Mutations in a nanobody designed against a mannitol dehydrogenase C-terminal domain-containing protein

The target was a mannitol dehydrogenase C-terminal domain-containing protein from Actinomycetes.

Target sequence: MALLNGSHSLLAYAGTIVGHETVADAIGDERCRSWVEAWWDEACRQLPLPGDELDAYRAALLDRFANPNIRHALAQIAGDGSLKLPVRIVPTLRAEVAAGRTPTGAARVIAAWVLHLRGLGAPVKDVNAERLTPLAEGTLDESVGKVLTFLDADLPGVREAVLAAAQELAASAS

Starting nanobody (VHH), numbered sequentially rather than by an antibody scheme: QVQLVESGGGLVQAEGSLRLSCLVSGDTSSVLLLGWYRQAPGKQREFVARITRRGRTNYADSVRGRFTISKDNSKKTLYLQMGSLQPEDTAVYYCRLLGLNVYWGQGTQVTVSS

In silico complex, binder last:
Amino acid sequence: MALLNGSHSLLAYAGTIVGHETVADAIGDERCRSWVEAWWDEACRQLPLPGDELDAYRAALLDRFANPNIRHALAQIAGDGSLKLPVRIVPTLRAEVAAGRTPTGAARVIAAWVLHLRGLGAPVKDVNAERLTPLAEGTLDESVGKVLTFLDADLPGVREAVLAAAQELAASAS
Amino acid sequence: QVQLVESGGGLVQAEGSLRLSCLVSGDTSSVLLLGWYRQAPGKQREFVARITRRGRTNYADSVRGRFTISKDNSKKTLYLQMGSLQPEDTAVYYCRLLGLNVYWGQGTQVTVSS
């Protein structure tokens, strides 16, 4: 479930920022597919499964995401990121940092959420909206720092990775 | 630096209309989106509408169908056309710009009488 839920969050925030409305539309964009694969590379390191089983599962997930008969609205999936990201993304990010790696895939999800809070992509709908509003203010770097503090994810190298990913994604915003 | 100045607020009777304007001055080369927010007395500032650089729009559910956001890039002006106004729309309306930073205007008062 971690692979499915984490990629839904990535597509909900980054996919809407680059102009997509559904999971199927987003996964049809090679950029979004590459972002999902990078996230899966990180998340799969935490799963106690053989590599060929992980490969088959990832292929099945891509097929499911691409199915146009399964209409998943990205804006709906984007809801309650403050509850979802600490469970879906932060544990993998911590594991990557602890292993001495830069968590580029996990950082991209957080970067997309920072931009979402700042008004790009899907509208913000969150049970913690009052706590989130101040995190969106200021420069992008200031906002990244505040979001990482909120997520308890301000670990070595993470701020720089999130900021770089946010700058890249903002340049691609539709 | 960017500056935002709202205008067009005022007193209007229920079911009436107003058009708000927001003049944007300064360096606009990095603008990502423009938007309108509002704050009623005793409430938190809330989203009303936004428009991206490429013209995509989004609206709060409470105003969809009644309000229209638009921009005129040649005049550096953001608009909010408000129709079918109700007393619940009474608030200070703020213009917001997302670019390299987040900028807010000083606000314009809209009061809808019953």
């Amino acid at each position: 479930m971690a692979l499915l839920n984490g990629s839904h969050s990535l597509l909900a925030y980054a996919g809407t920022i680059v102009g997509h409305e559904t999971v199927a539309d987003a996964i049809g964009d090679e950029r979004c597919r590459s972002w999902v694969e990078a996230w899966w590379d990180e998340a799969c390191r935490q799963l106690p499964l053989p590599g060929d089983e992980l490969d088959a599962y990832r292929a099945a997930l891509l097929d499911r995401f691409a199915n146009p008969n399964i209409r998943h609205a990205l804006a709906q999936i984007a809801g309650d990121g403050s509850l979802k990201l600490p469970v879906r993304i932060v544990p993998t990010l911590r594991a990557e940092v602890a292993a001495g790696r830069t968590p580029t895939g996990a950082a991209r999800v957080i970067a997309a959420w920072v931009l979402h809070l700042r008004g790009l992509g899907a509208p913000v709908k969150d049970v913690n909206a009052e706590r989130l509003t101040p995190l969106a203010e200021g420069t992008l770097d200031e906002s990244v720092g505040k979001v990482l503090t909120f997520l308890d994810a301000d670990l070595p190298g993470v701020r720089e990775a999130v900021l770089a990913a946010a700058q890249e994604l903002a340049a691609s915003a539709s | 630096q960017v500056q935002l100045v709202e205008s067009g607020g005022g007193l209007v009777q229920a079911e009436g209309s107003l058009r708000l304007s927001c003049l944007v001055s300064g360096d606009t080369s990095s603008v990502l989106l423009l938007g309108w927010y509002r704050q009623a007395p005793g409430k938190q500032r809330e989203f009303v509408a936004r428009i991206t650089r490429r013209g995509r729009t989004n609206y709060a559910d409470s105003v969809r169908g009644r309000f229209t956001i638009s921009k005129d890039n040649s005049k550096k002006t953001l608009y909010l056309q408000m129709g079918s106004l109700q007393p619940e729309d009474t608030a200070v309306y703020y213009c917001r710009l997302l670019g390299l930073n987040v900028y807010w205007g000083q606000g314009t008062q809209v009061t809808v009488s019953s």

All structures and binding effects described here are computed, and none of the nanobodies was made or assayed.

Candidate 1. L32Y replaced a leucine in CDR1 with a larger aromatic residue. The starting design, which served as the current lead, could not be placed reliably on the target, so no contacts could be assigned to L32 or any of its other residues. The mutation was computed to be unfavorable. The variant's placement was also uncertain, leaving no structural explanation.

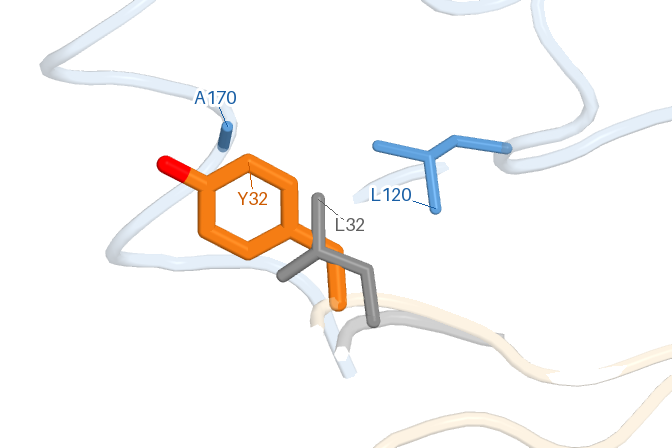
Binder mutation L32Y near target L120 and A170, with the old side chain in gray, the new one in orange and target residues in blue. Here and below, any dashes link polar atoms that lie close in one sampled model; a bond that most other predictions lack is treated as absent in the text.

Candidate 2. L33M exchanged the neighboring CDR1 leucine, likewise without known partners, for methionine, which is also hydrophobic but unbranched and more flexible. This candidate ranked lower than the current lead. No dependable binding mode emerged, and the mutation was dropped.

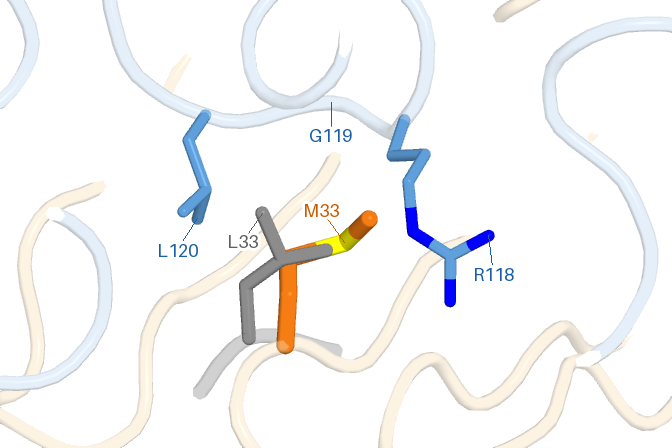
Binder mutation L33M with target R118, G119 and L120.

Candidate 3. R56E reversed the charge of a CDR2 arginine whose surroundings at the interface were undefined. The predicted effect was negative. Because neither version had a trustworthy orientation on the target, the result could not be attributed to a particular charge interaction.

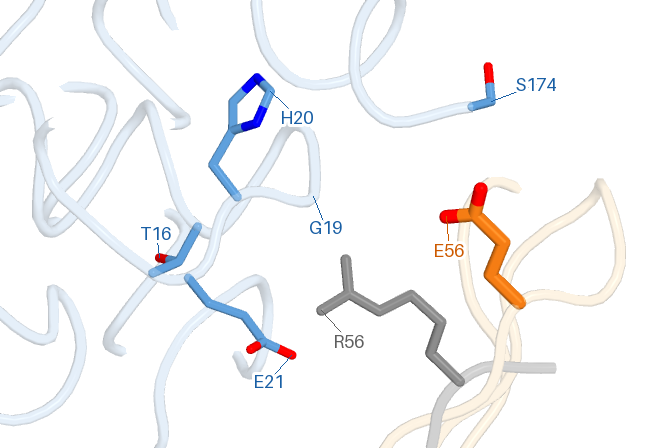
Binder mutation R56E with target T16, G19, H20, E21 and S174.

Candidate 4. R56I+R96I+L98I put isoleucine at one CDR2 and two CDR3 positions, none with established contacts. Together, the mutations removed two positive charges and added hydrophobic surface. The combination was a poorer predicted binder than the current lead. Its complex remained unresolved, and the three effects could not be separated.

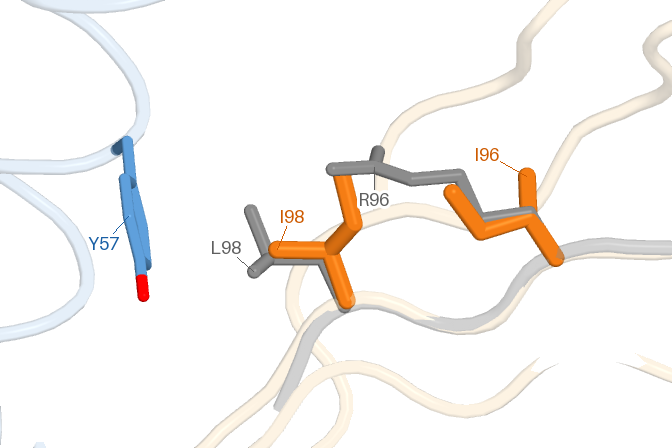
Binder mutations R96I and L98I near target Y57, with the old binder superimposed on the new pose.

Candidate 5. N101I replaced a polar CDR3 asparagine, which had no assignable partner, with a hydrophobic, β-branched side chain that cannot form hydrogen bonds. The mutation was predicted to destabilize the complex. The model offered no reliable contacts to account for this, and the asparagine was retained.

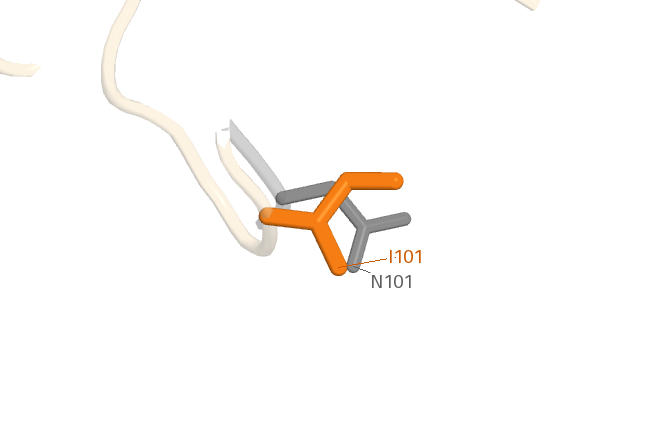
Binder mutation N101I, with the old binder superimposed on the new pose and no target residue close enough to be drawn.

Candidate 6. L98R introduced a long, positively charged side chain into CDR3 in place of a leucine with undetermined contacts. It ranked below the current lead. With the binding site still uncertain, it was unclear whether the added charge or the loss of the leucine mattered more.

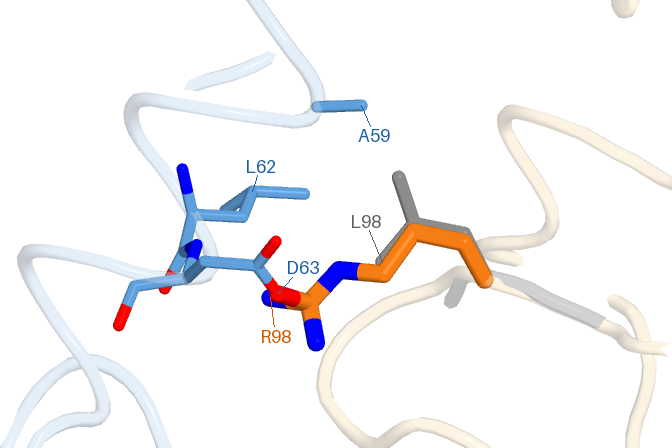
Binder mutation L98R with target A59, L62 and D63, the old binder being superimposed on the new pose.

Candidate 7. R56Q made CDR2 position 56, still without defined partners, neutral while keeping it polar. The change was computed to be unfavorable. The variant again lacked a credible pose. Glutamate and glutamine had now both fared worse than arginine, suggesting that its length or positive charge was useful.

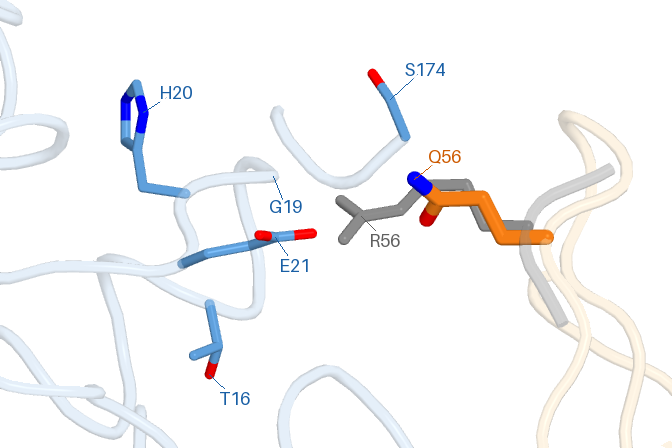
Binder mutation R56Q with target T16, G19, H20, E21 and S174.

Candidate 8. T52Y substituted a bulky phenolic ring for a small CDR2 threonine whose contacts were unknown. The result was a poorer predicted binder. Tyrosine keeps a hydroxyl group but holds it much farther from the backbone, although the modelled complex was too uncertain to show whether this was responsible.

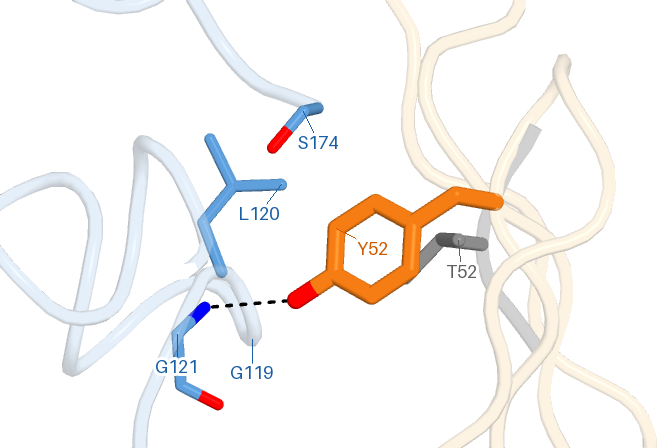
Binder mutation T52Y with target G119, L120, G121 and S174.

Candidate 9. V102Y enlarged a CDR3 valine, also without identifiable partners, into an aromatic residue. Its predicted effect was negative. The nanobody had still not settled on a convincing site, so no cause could be assigned.

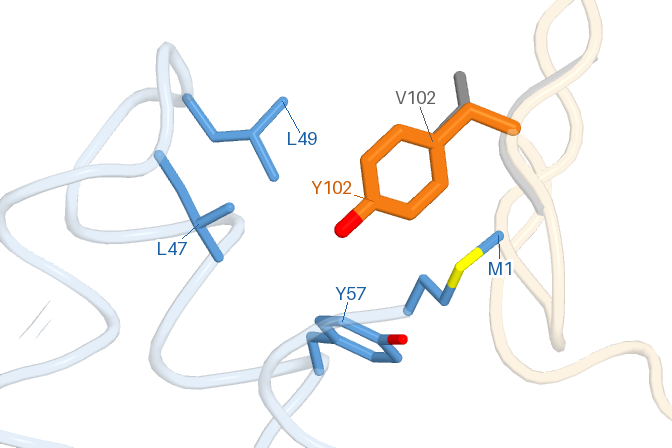
Binder mutation V102Y with target M1, L47, L49 and Y57, the old binder being superimposed on the new pose.

Candidate 10. L32V+R54Q+V102T shortened a CDR1 leucine, neutralized a CDR2 arginine and gave CDR3 position 102 a polar side chain of similar shape. None of the original residues had reliable contacts. The set ranked lower, and the starting design remained the current lead. No well-defined interface was available to indicate which mutation was at fault.

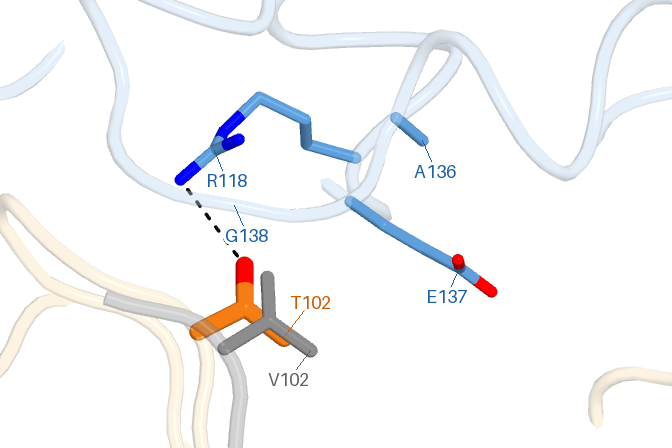
Binder mutation V102T with target R118, A136, E137 and G138.

Candidate 11. L33K+R50N+R53G added a positive charge to CDR1 and removed two from CDR2, all at positions with unassigned contacts. These mutations were together predicted to destabilize the complex. A glycine can make a loop more flexible, but the pose stayed ambiguous and supported no specific explanation.

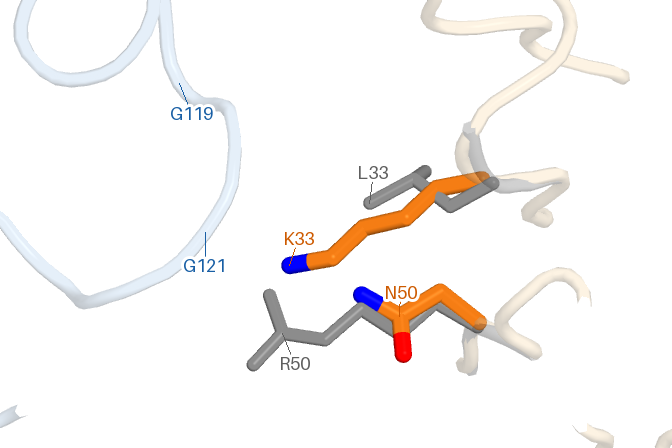
Binder mutations L33K and R50N near target G119 and G121, with the old binder superimposed on the new pose.

Candidate 12. N101T replaced the CDR3 asparagine, whose partners were still unknown, with a compact, hydroxyl-bearing residue. The mutation was computed to be favorable, and the candidate became the current lead. The nanobody now adopted a well-defined pose, in which its T101 formed a hydrogen bond to the backbone of target G138 and rested against target T139, both in a loop. Isoleucine is also β-branched but had ranked below asparagine, so branching alone was an unlikely explanation. Threonine probably suited this exposed backbone by combining hydrogen-bonding ability with a short side chain and a methyl group for packing.

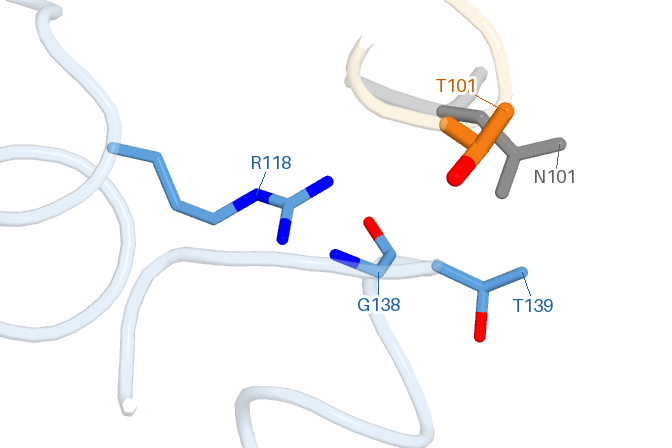
Binder mutation N101T with target R118, G138 and T139.

Candidate 13. N58A, made on the lead carrying N101T, trimmed a CDR2 asparagine that only grazed target G121. This candidate was a far better predicted binder and took over as the current lead. Binder A58 lay against target P123. A proline ring presents a nonpolar surface and has no amide hydrogen to donate, so a methyl group plausibly matched it better than a larger, polar amide. The interface also shifted elsewhere. Binder R56 lost its hydrogen bond to the backbone of target T16 and gained contact with target G19, while binder L98 lost contact with target L120. The large improvement may therefore have partly reflected a reseating of the nanobody.

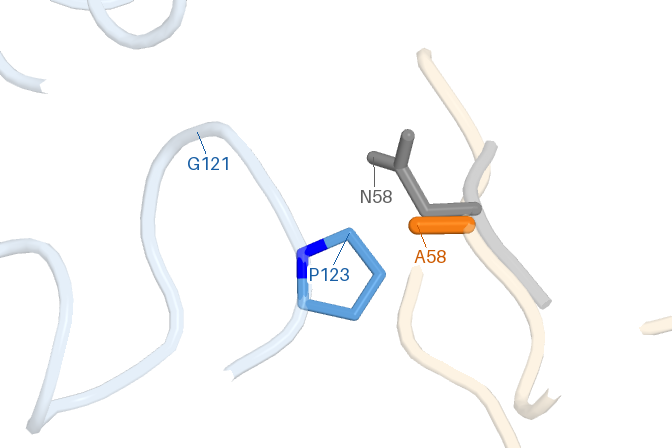
Binder mutation N58A with target G121 and P123.

Candidate 14. L33A+R54K+L100E altered all three CDRs of the lead carrying N58A+N101T. Binder L33 had been in contact with target G119 and L120, and binder R54 with target S174. Binder L100 had made only marginal contact with target R118, G138, T139 and L140. The combination was predicted to stabilize the complex, and all three mutations were carried forward in the current lead. Binder A33 just brushed target L120, K54 kept the contact with target S174, and E100 remained at the fringe of target R118, T139 and L140. Meanwhile, binder L32 and L98 both came into contact with target L120, perhaps because the smaller residue at position 33 let them approach. Glutamate may also have suited the vicinity of the positively charged target R118, although no salt bridge was modelled there. No mutation was tested alone, so none could be credited individually.

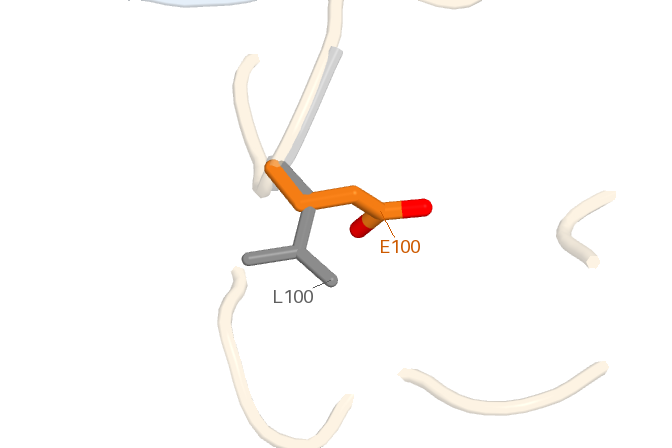
Binder mutation L100E, with no target residue close enough to be drawn.

Candidate 15. L98W placed a large indole ring in CDR3, where the leucine of the current lead sat against target R118 and L120. The predicted effect was strongly negative, and the mutation was rejected. The nanobody could no longer be positioned with confidence. The likeliest reading was that tryptophan did not fit the space occupied by leucine. Arginine at this position, and isoleucine alongside two other mutations, had also ranked lower in the starting design, consistent with a preference for leucine's size, shape and nonpolar character.

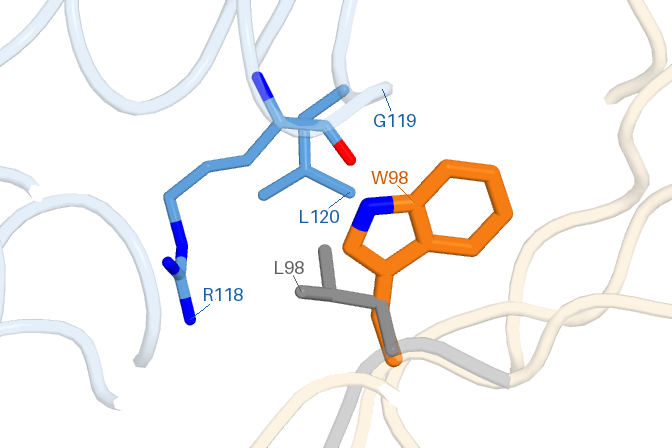
Binder mutation L98W with target R118, G119 and L120, the variant being superimposed on the earlier design's pose.

The best design overall was candidate 14, which carried L33A+R54K+N58A+L100E+N101T. It ranked far higher than the starting nanobody and had a confidently predicted interface.

Final sequence: QVQLVESGGGLVQAEGSLRLSCLVSGDTSSVLALGWYRQAPGKQREFVARITRKGRTAYADSVRGRFTISKDNSKKTLYLQMGSLQPEDTAVYYCRLLGETVYWGQGTQVTVSS

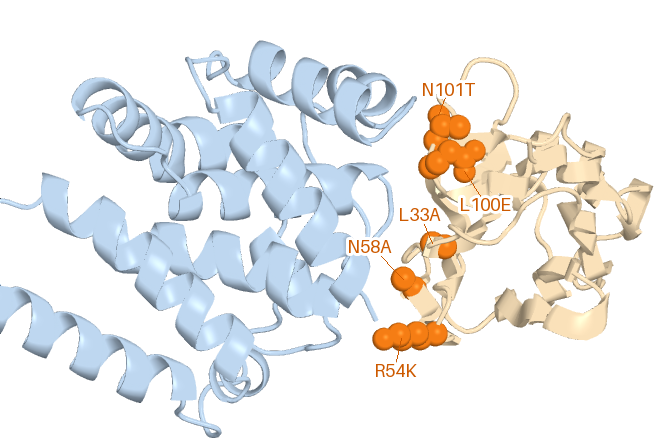
The whole final complex, with the target in pale blue, the binder in pale orange and the side chains that differ from the start as orange spheres.

For this target, the predictions favored a binder that engages two loop-rich stretches, R118–K125 and E137–T139, through close packing and hydrogen bonds to the backbone. The clearest preferences in the binder were for a small nonpolar residue at position 58 against target P123, a threonine at 101 bonding to the backbone of target G138 and T139, and a leucine at 98 against target R118 and L120. Binder L32 also covered target L120, while binder R50 bonded to the backbone of target G119 and G121, and binder R96 to that of target R118. Binder T52, K54 and R56 gathered around target S174, with T52 forming a backbone hydrogen bond and R56 also reaching target G19.

Binder V102 and framework W104 met target E137, the tryptophan through a hydrogen bond. Three other framework residues completed the modelled interface: F47 lay against target P123, Q44 hydrogen-bonded to target E130, and D61 formed a salt bridge with target K125. No framework residue was varied, so their importance was inferred from the structure alone.

The predictions disfavored tryptophan at binder position 98 most strongly. They also went against tyrosine at 32, 52 or 102, methionine at 33, arginine at 98, isoleucine at 101, and glutamate or glutamine at 56, although these were assessed only before a reliable pose existed. Overall, they favored compact side chains where the binder met the target's loops and polar groups able to reach its exposed backbone, with no added aromatic bulk at the positions tried.